Designing a minibinder for a DUF6968 protein

A tyrosine on a beta strand marks the middle of this site on the DUF6968 domain-containing protein from Pseudoalteromonas. To one side lies a helical surface of leucines, isoleucine and lysine, and to the other a loop bearing aspartates.

Target sequence: MILSEYVAINLSGEQNNMIIEVYSPEPDPLPGGDFRCKVRIQALNIDEFAYGVDALQAYCLSVKLLKIRLDEKQQEGWQFYFPGHLDHAIDFNDGYF

Starting binder, 63 residues: MKKPLYFGFPIDGKLVLAPGPGKISKETFKRLKKLSTEDYYLVFDEDGNVYKVPIDDDEYLNF

Modelled complex:
């Protein structure tokens, strides 16, 4: 499980603690023999799966899912910061993706 | 379109990803299509371009 803490600020200036969670890949409990990997960011109302033929593929797609959703939230007006460092917005596409 | 690499399924405002044609079971692909709440699903190609495909398009079920 990956767990990283940030601060998220929306267009209204509302400040939220933002925890990005990437869960360990698991077998899909439904039939098919596939795997799934959850991405959760409760502050952004994100709780979503990526699927794969195996655990590694599900994980790799979960990273793509994370990028897509963070890009969308940034386009909606969210800005992201390290805790205690609200003077410099994070660009997740610089060094993470 | 370049080679399709993976799919996206909009489900009640959420996004679910799955690998491209022939990479997951047909059961899982059909289930995700059925759960989709839009009239389209997404195809991501090898260059990262995104295409909307009509939800009733079964082109990628023939793998």
């Amino acid at each position: 499980m990956i767990l990283s803490e940030y601060v998220a600020i929306n267009l209204s200036g509302e400040q939220n603690n933002m925890i990005i969670e990437v869960y360990s890949p698991e077998p899909d409990p439904l039939p098919g023999g596939d795997f799934r990997c959850k991405v959760r960011i409760q502050a952004l109302n994100i709780d979503e799966f990526a699927y794969g033929v195996d655990a590694l593929q599900a994980y790799c797609l979960s990273v793509k899912l994370l990028k897509i959703r963070l890009d969308e939230k940034q386009q909606e007006g969210w800005q992201f910061y390290f805790p205690g460092h609200l003077d410099h917005a994070i660009d997740f596409n610089d060094g993470y993706f | 379109m370049k080679k399709p690499l993976y799919f996206g399924f909009p489900i009640d405002g959420k996004l679910v990803l799955a690998p491209g044609p022939g990479k997951i079971s047909k059961e899982t692909f059909k289930r995700l299509k059925k759960l989709s709440t839009e009239d389209y699903y997404l195809v991501f190609d090898e260059d990262g371009n995104v295409y909307k495909v009509p939800i009733d398009d079964d082109e990628y079920l023939n793998f």

All structures and outcomes described here are computed, and none comes from an experiment.

In the starting design, binder strand 2 pairs with the target strand through backbone hydrogen bonds from its L17 to target F49 and Y51, the central tyrosine. Binder Y6, L15, L17 and F44 cover the target's helical surface, while T28 and R31, on binder helix 1, meet target D34 and D28. Each step applies its swaps to the baseline, the best design so far, and only an improvement is carried forward. Swaps always name binder residues.

Step 1. With L17->M and R31->E, predicted affinity falls sharply. In the baseline, L17 rests against target A50, K64 and L65, and R31 forms a salt bridge with target D28. The variant cannot be placed reliably on the target. Glutamate may repel the aspartate and methionine may fit poorly, but this step cannot separate the effects.

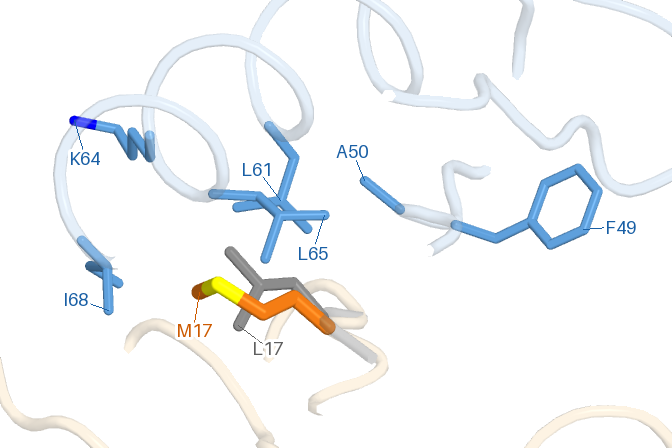
L17->M, with the old side chain in gray, the new in orange, and target residues including A50, K64 and L65 in blue. Here and below, any dashes link polar atoms that lie close in one sampled model; the text goes by what most predictions agree on, which may be fewer bonds.

Step 2. The swaps L15->S and E27->D are predicted to impair binding severely. L15, on strand 2, lies against target L65, whereas E27, on helix 1, only grazes target P31. No dependable bound structure emerges. Loss of the leucine's nonpolar contact is the likelier cause, though neither swap is tested alone.

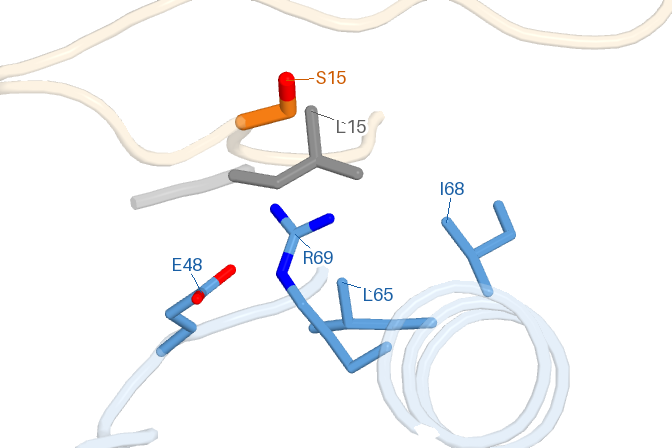
L15->S beside target E48, L65, I68 and R69.

Step 3. Predicted affinity rises with K23->F, which enters the baseline. The lysine, in a binder loop, hardly reaches target V53 and Q57, but the phenylalanine settles against V53. Covering the valine with a nonpolar ring apparently outweighs the packing that neighboring binder residues I24 and S25 give up.

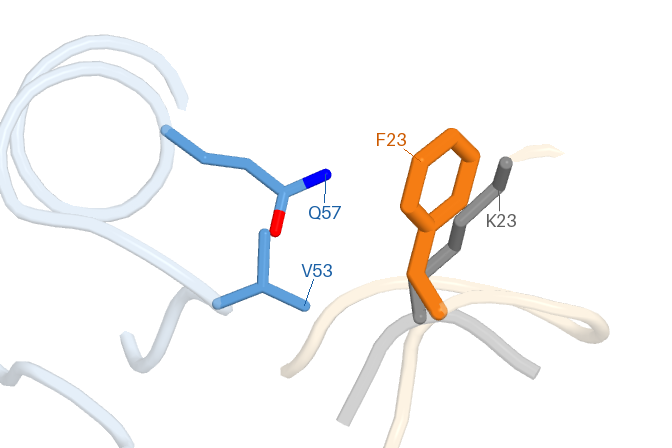
K23->F beside target V53 and Q57.

Step 4. Combining S25->A with F44->V decreases predicted affinity. Loop residue S25 only brushes target D34 in this baseline, while F44, on strand 3, leans on target I68. Neither replacement keeps a lasting contact. Valine is plausibly too short to reach the isoleucine, although the lost serine hydroxyl may also matter.

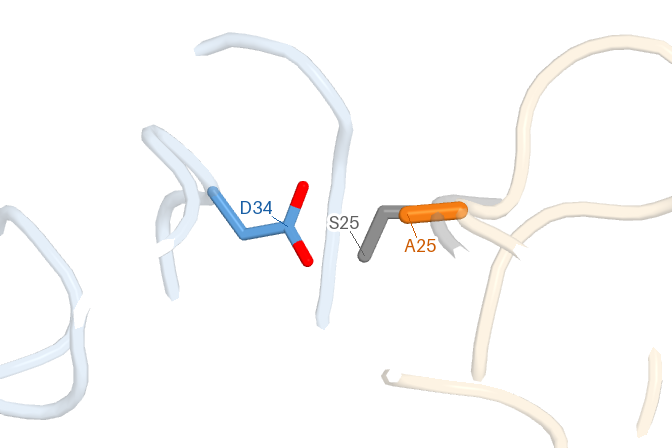
S25->A beside target D34.

Step 5. Y6->Q is predicted to impair binding. Like the tyrosine, glutamine at this strand 1 position touches target L61 and K64. It also hydrogen-bonds to K64, and binder L17 gains contact with target L61. An added hydrogen bond need not be a net gain: the ring probably covers the leucine and the lysine's carbon chain better.

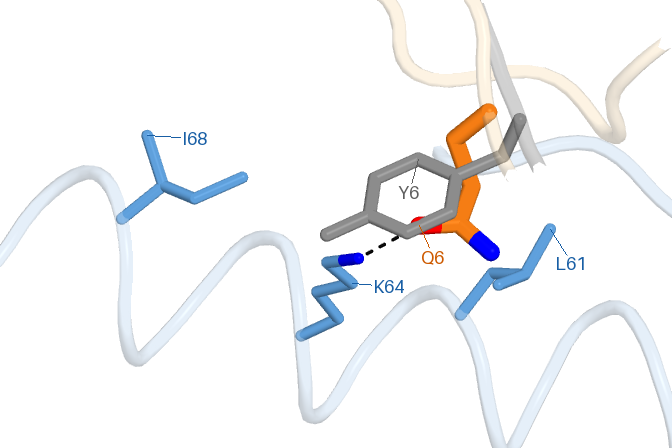
Y6->Q with target L61, K64 and I68.

Step 6. With P19->A and K30->E, predicted affinity increases, and both join the baseline. The loop proline contacts target Y51, G52, Q57 and L61 but has no amide hydrogen to donate. Alanine keeps the Q57 contact and forms a backbone hydrogen bond with Y51, extending the strand pairing. Binder F23 now reaches target Q57, and binder I24 meets target D34 and Y51. Position 30, on helix 1, stays clear of the target, so alanine is the more plausible contributor, though it is not isolated.

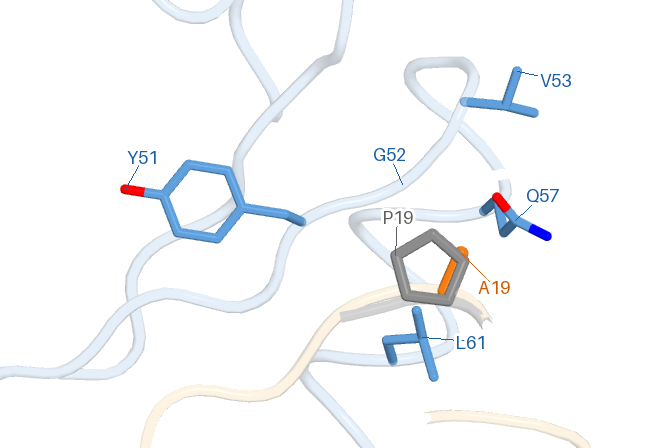
P19->A with target Y51, G52, V53, Q57 and L61.

Step 7. L15->I makes predicted affinity fall steeply. Leucine sits against target L65, while isoleucine merely skims that residue and target E48 and E72. The side chains are isomers, so shape appears to matter here: branching next to the backbone may keep isoleucine from filling the same space.

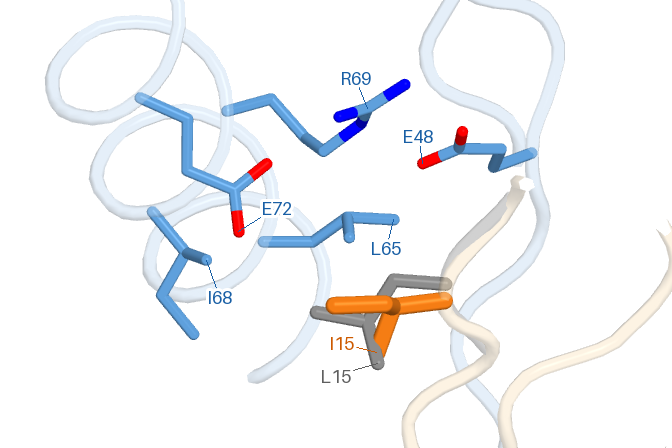
L15->I among target residues including E48, L65 and E72.

Step 8. K14->E together with L17->F brings a large decrease in predicted affinity. K14, on strand 2, lies along target E48, and L17 fits between the target's strand and helix. The variant has no trustworthy modelled position. Repulsion between glutamates and crowding by the ring are both reasonable suspects.

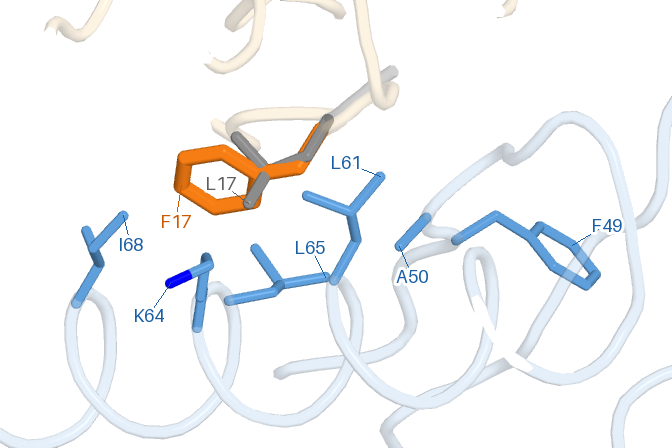
L17->F, with the variant laid onto the earlier design's pose, near target F49, A50, K64 and L65.

Step 9. Predicted affinity falls with L32->F. Either side chain at this helix 1 position touches target Y51, but with phenylalanine, binder I24 and T28 lose that tyrosine and binder E27 loses target G32. The larger ring may disturb how its neighbors sit.

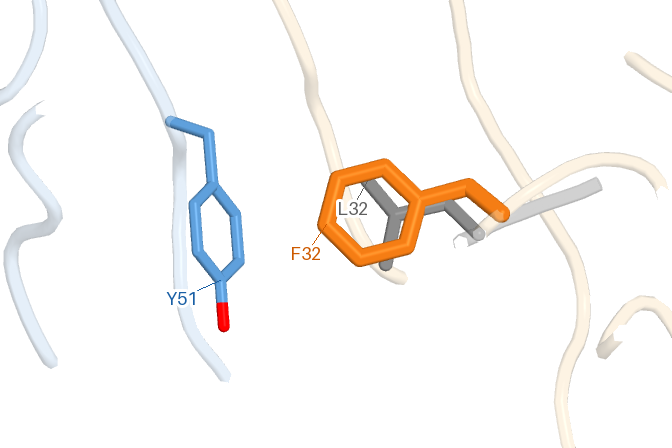
L32->F beside target Y51.

Step 10. The pair A18->F and T28->S is predicted to impair binding greatly. Position 18, on strand 2, makes only glancing contact with target Y51 and L61 in either form. Serine retains threonine's hydrogen bond to target D34 but, lacking the methyl group, no longer rests on Y51. Binder A19 also loses its backbone bond to Y51 and its contact with target Q57. Either swap could cause this wider disruption.

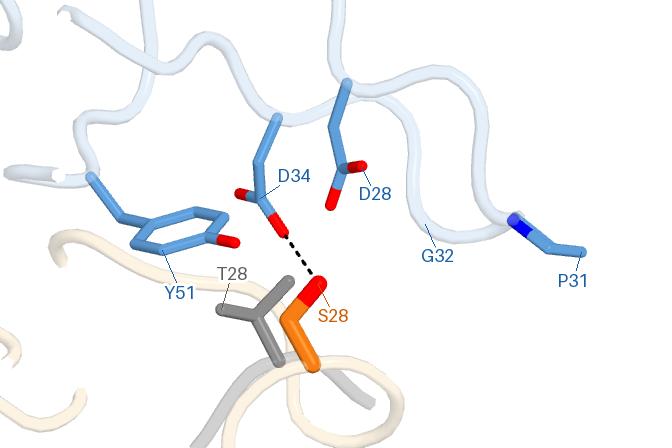
T28->S with target residues including D34 and Y51.

Step 11. With G20->P and F23->K, predicted affinity decreases. Loop position 20 has no lasting target contact before or after. Restoring lysine at 23 reduces the packing on target V53 and Q57 to a light touch, which agrees with step 3 and could account for the result.

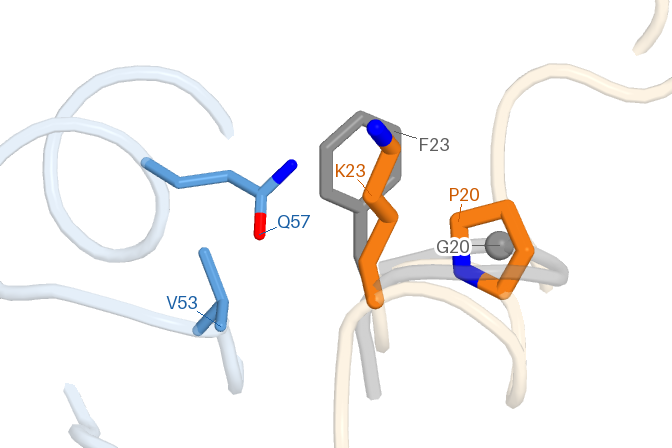
F23->K and G20->P with target V53 and Q57.

Step 12. K14->R and F44->S together lower predicted affinity. Arginine stays against target E48 and adds hydrogen bonding to target N45, while serine lets go of target I68. As in step 4, a smaller residue at 44 accompanies a loss, suggesting that the ring is useful, although neither step isolates it.

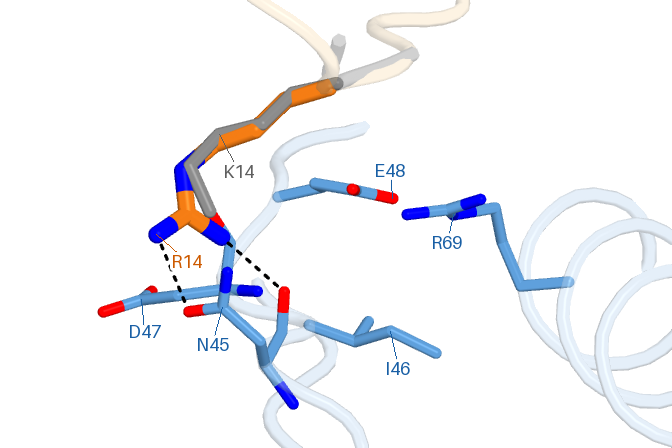
K14->R near target N45, I46, D47, E48 and R69.

Step 13. L17->M, now alone, sends predicted affinity sharply down. The backbone bonds to target F49 and Y51 survive, as does contact with target L65, but the side chain leaves target A50 and K64 for I68. Branched leucine seems to fill this recess better than linear methionine. This swap could therefore explain step 1 without any help from the charge reversal.

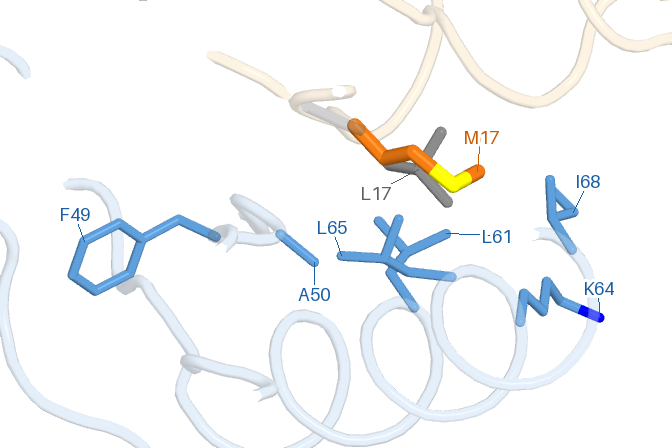
L17->M among target F49, A50, L61, K64, L65 and I68.

Step 14. E27->A leaves predicted affinity essentially unchanged, and the baseline stands. The glutamate's contact with target G32 disappears, along with some nearby packing on target G32 and Y51. These contacts appear to contribute little here, a reason for caution about similar losses in step 9.

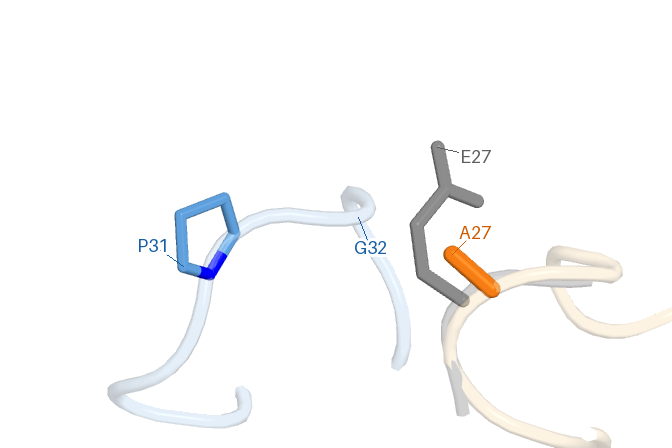
E27->A beside target P31 and G32.

Step 15. G20->P with L35->E is predicted to improve binding, and both are carried forward. Neither the loop position nor position 35, on helix 1, steadily touches the target. Binder K14 gains a hydrogen bond to the backbone of target D47, while binder I24, E27 and R31 give up contacts, so the interface does not explain the gain. Proline might stiffen the loop, and its presence here points further toward F23->K as the liability in step 11.

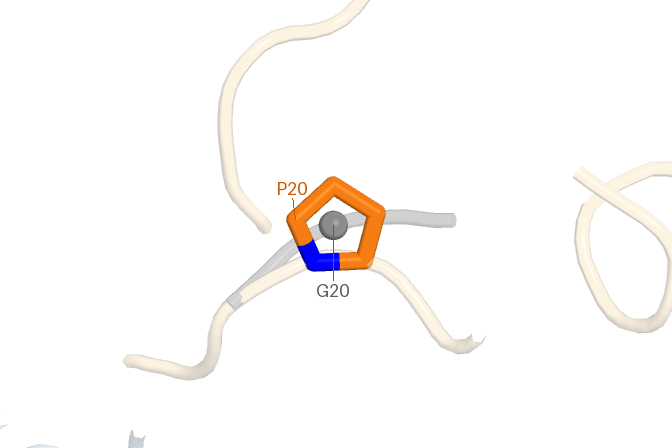
G20->P, with no target residue close enough to be drawn.

Step 16. Predicted affinity falls when Y6->W is combined with V16->Y. Tryptophan keeps the contacts with target L61 and K64. On strand 2, the new tyrosine lies against target E48 and F49 instead of Y51, the valine's partner. Leaving Y51 may be costly, or tryptophan may be too bulky.

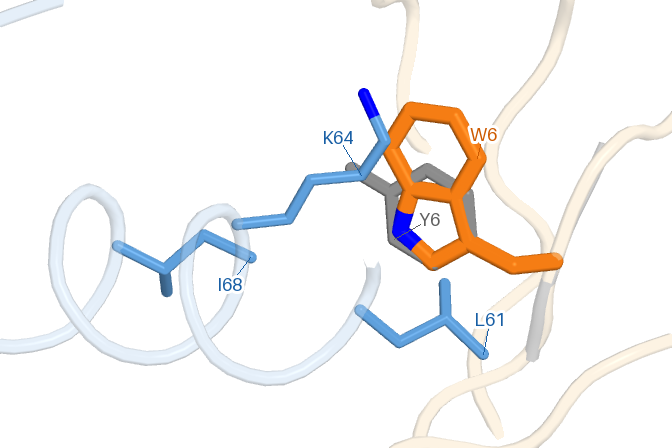
Y6->W with target L61, K64 and I68.

Step 17. L15->Q is predicted to impair binding severely. Glutamine preserves both the backbone hydrogen bond to target E48 and the contact with target L65, so the contacts alone offer no explanation. Placing a polar amide against leucine is probably unfavorable. With steps 2 and 7, this suggests that position 15 needs both leucine's shape and its nonpolar character.

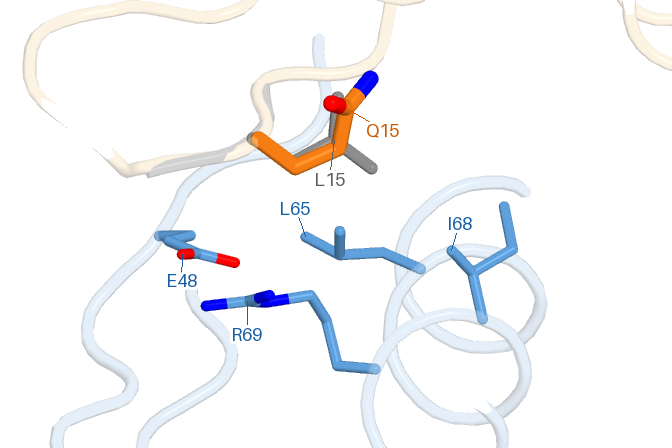
L15->Q beside target E48, L65, I68 and R69.

Step 18. With F23->N and T28->K, predicted affinity decreases greatly. Asparagine scarcely reaches target V53 and Q57. Lysine still touches target Y51, but trades threonine's hydrogen bond to target D34 for a salt bridge with target D28, and binder R31 loses its own bridge to that aspartate. The new charge pair seems merely to replace an existing one while other contacts are lost.

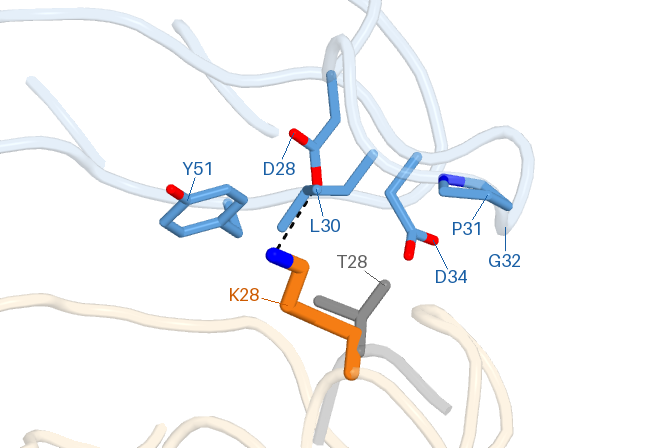
T28->K with target residues including D28, D34 and Y51.

The best design is the baseline from step 15, carrying P19->A, G20->P, K23->F, K30->E and L35->E. Its predicted affinity is far above that of the start, and its interface is modelled with confidence.

Final sequence: MKKPLYFGFPIDGKLVLAAPPGFISKETFERLKKESTEDYYLVFDEDGNVYKVPIDDDEYLNF

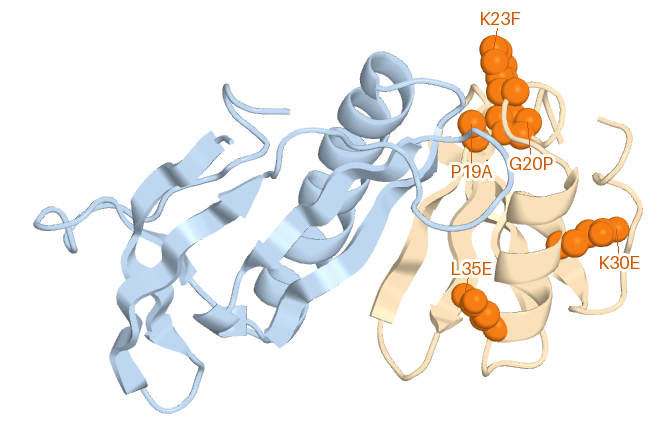
The final complex, with the target in pale blue, the binder in pale orange, and side chains that differ from the start as orange spheres.

For this target, the predictions favor a binder that pairs its backbone with target F49 and Y51 through L17 and continues the pairing with an amide donor such as alanine at 19. The clearest side-chain preference is for leucine at binder positions 15 and 17, against target L65. Aromatic residues are favored around this core: Y6 on target L61 and K64, F23 on target V53 and Q57 and, less certainly, F44 on target I68. Binder V16, T28 and L32 surround target Y51 with modestly sized side chains, while the hydroxyls of binder S25 and T28 meet target D34 and the positive charge of binder R31 meets target D28.

The predictions disfavor even conservative replacements at binder positions 15 and 17, glutamine at 6, a larger ring at 32, and polar residues in place of the ring at 23. Paired swaps also caution against shrinking F44 or replacing T28. In these models, a new side-chain hydrogen bond or salt bridge does not make up for giving up well-fitted nonpolar packing.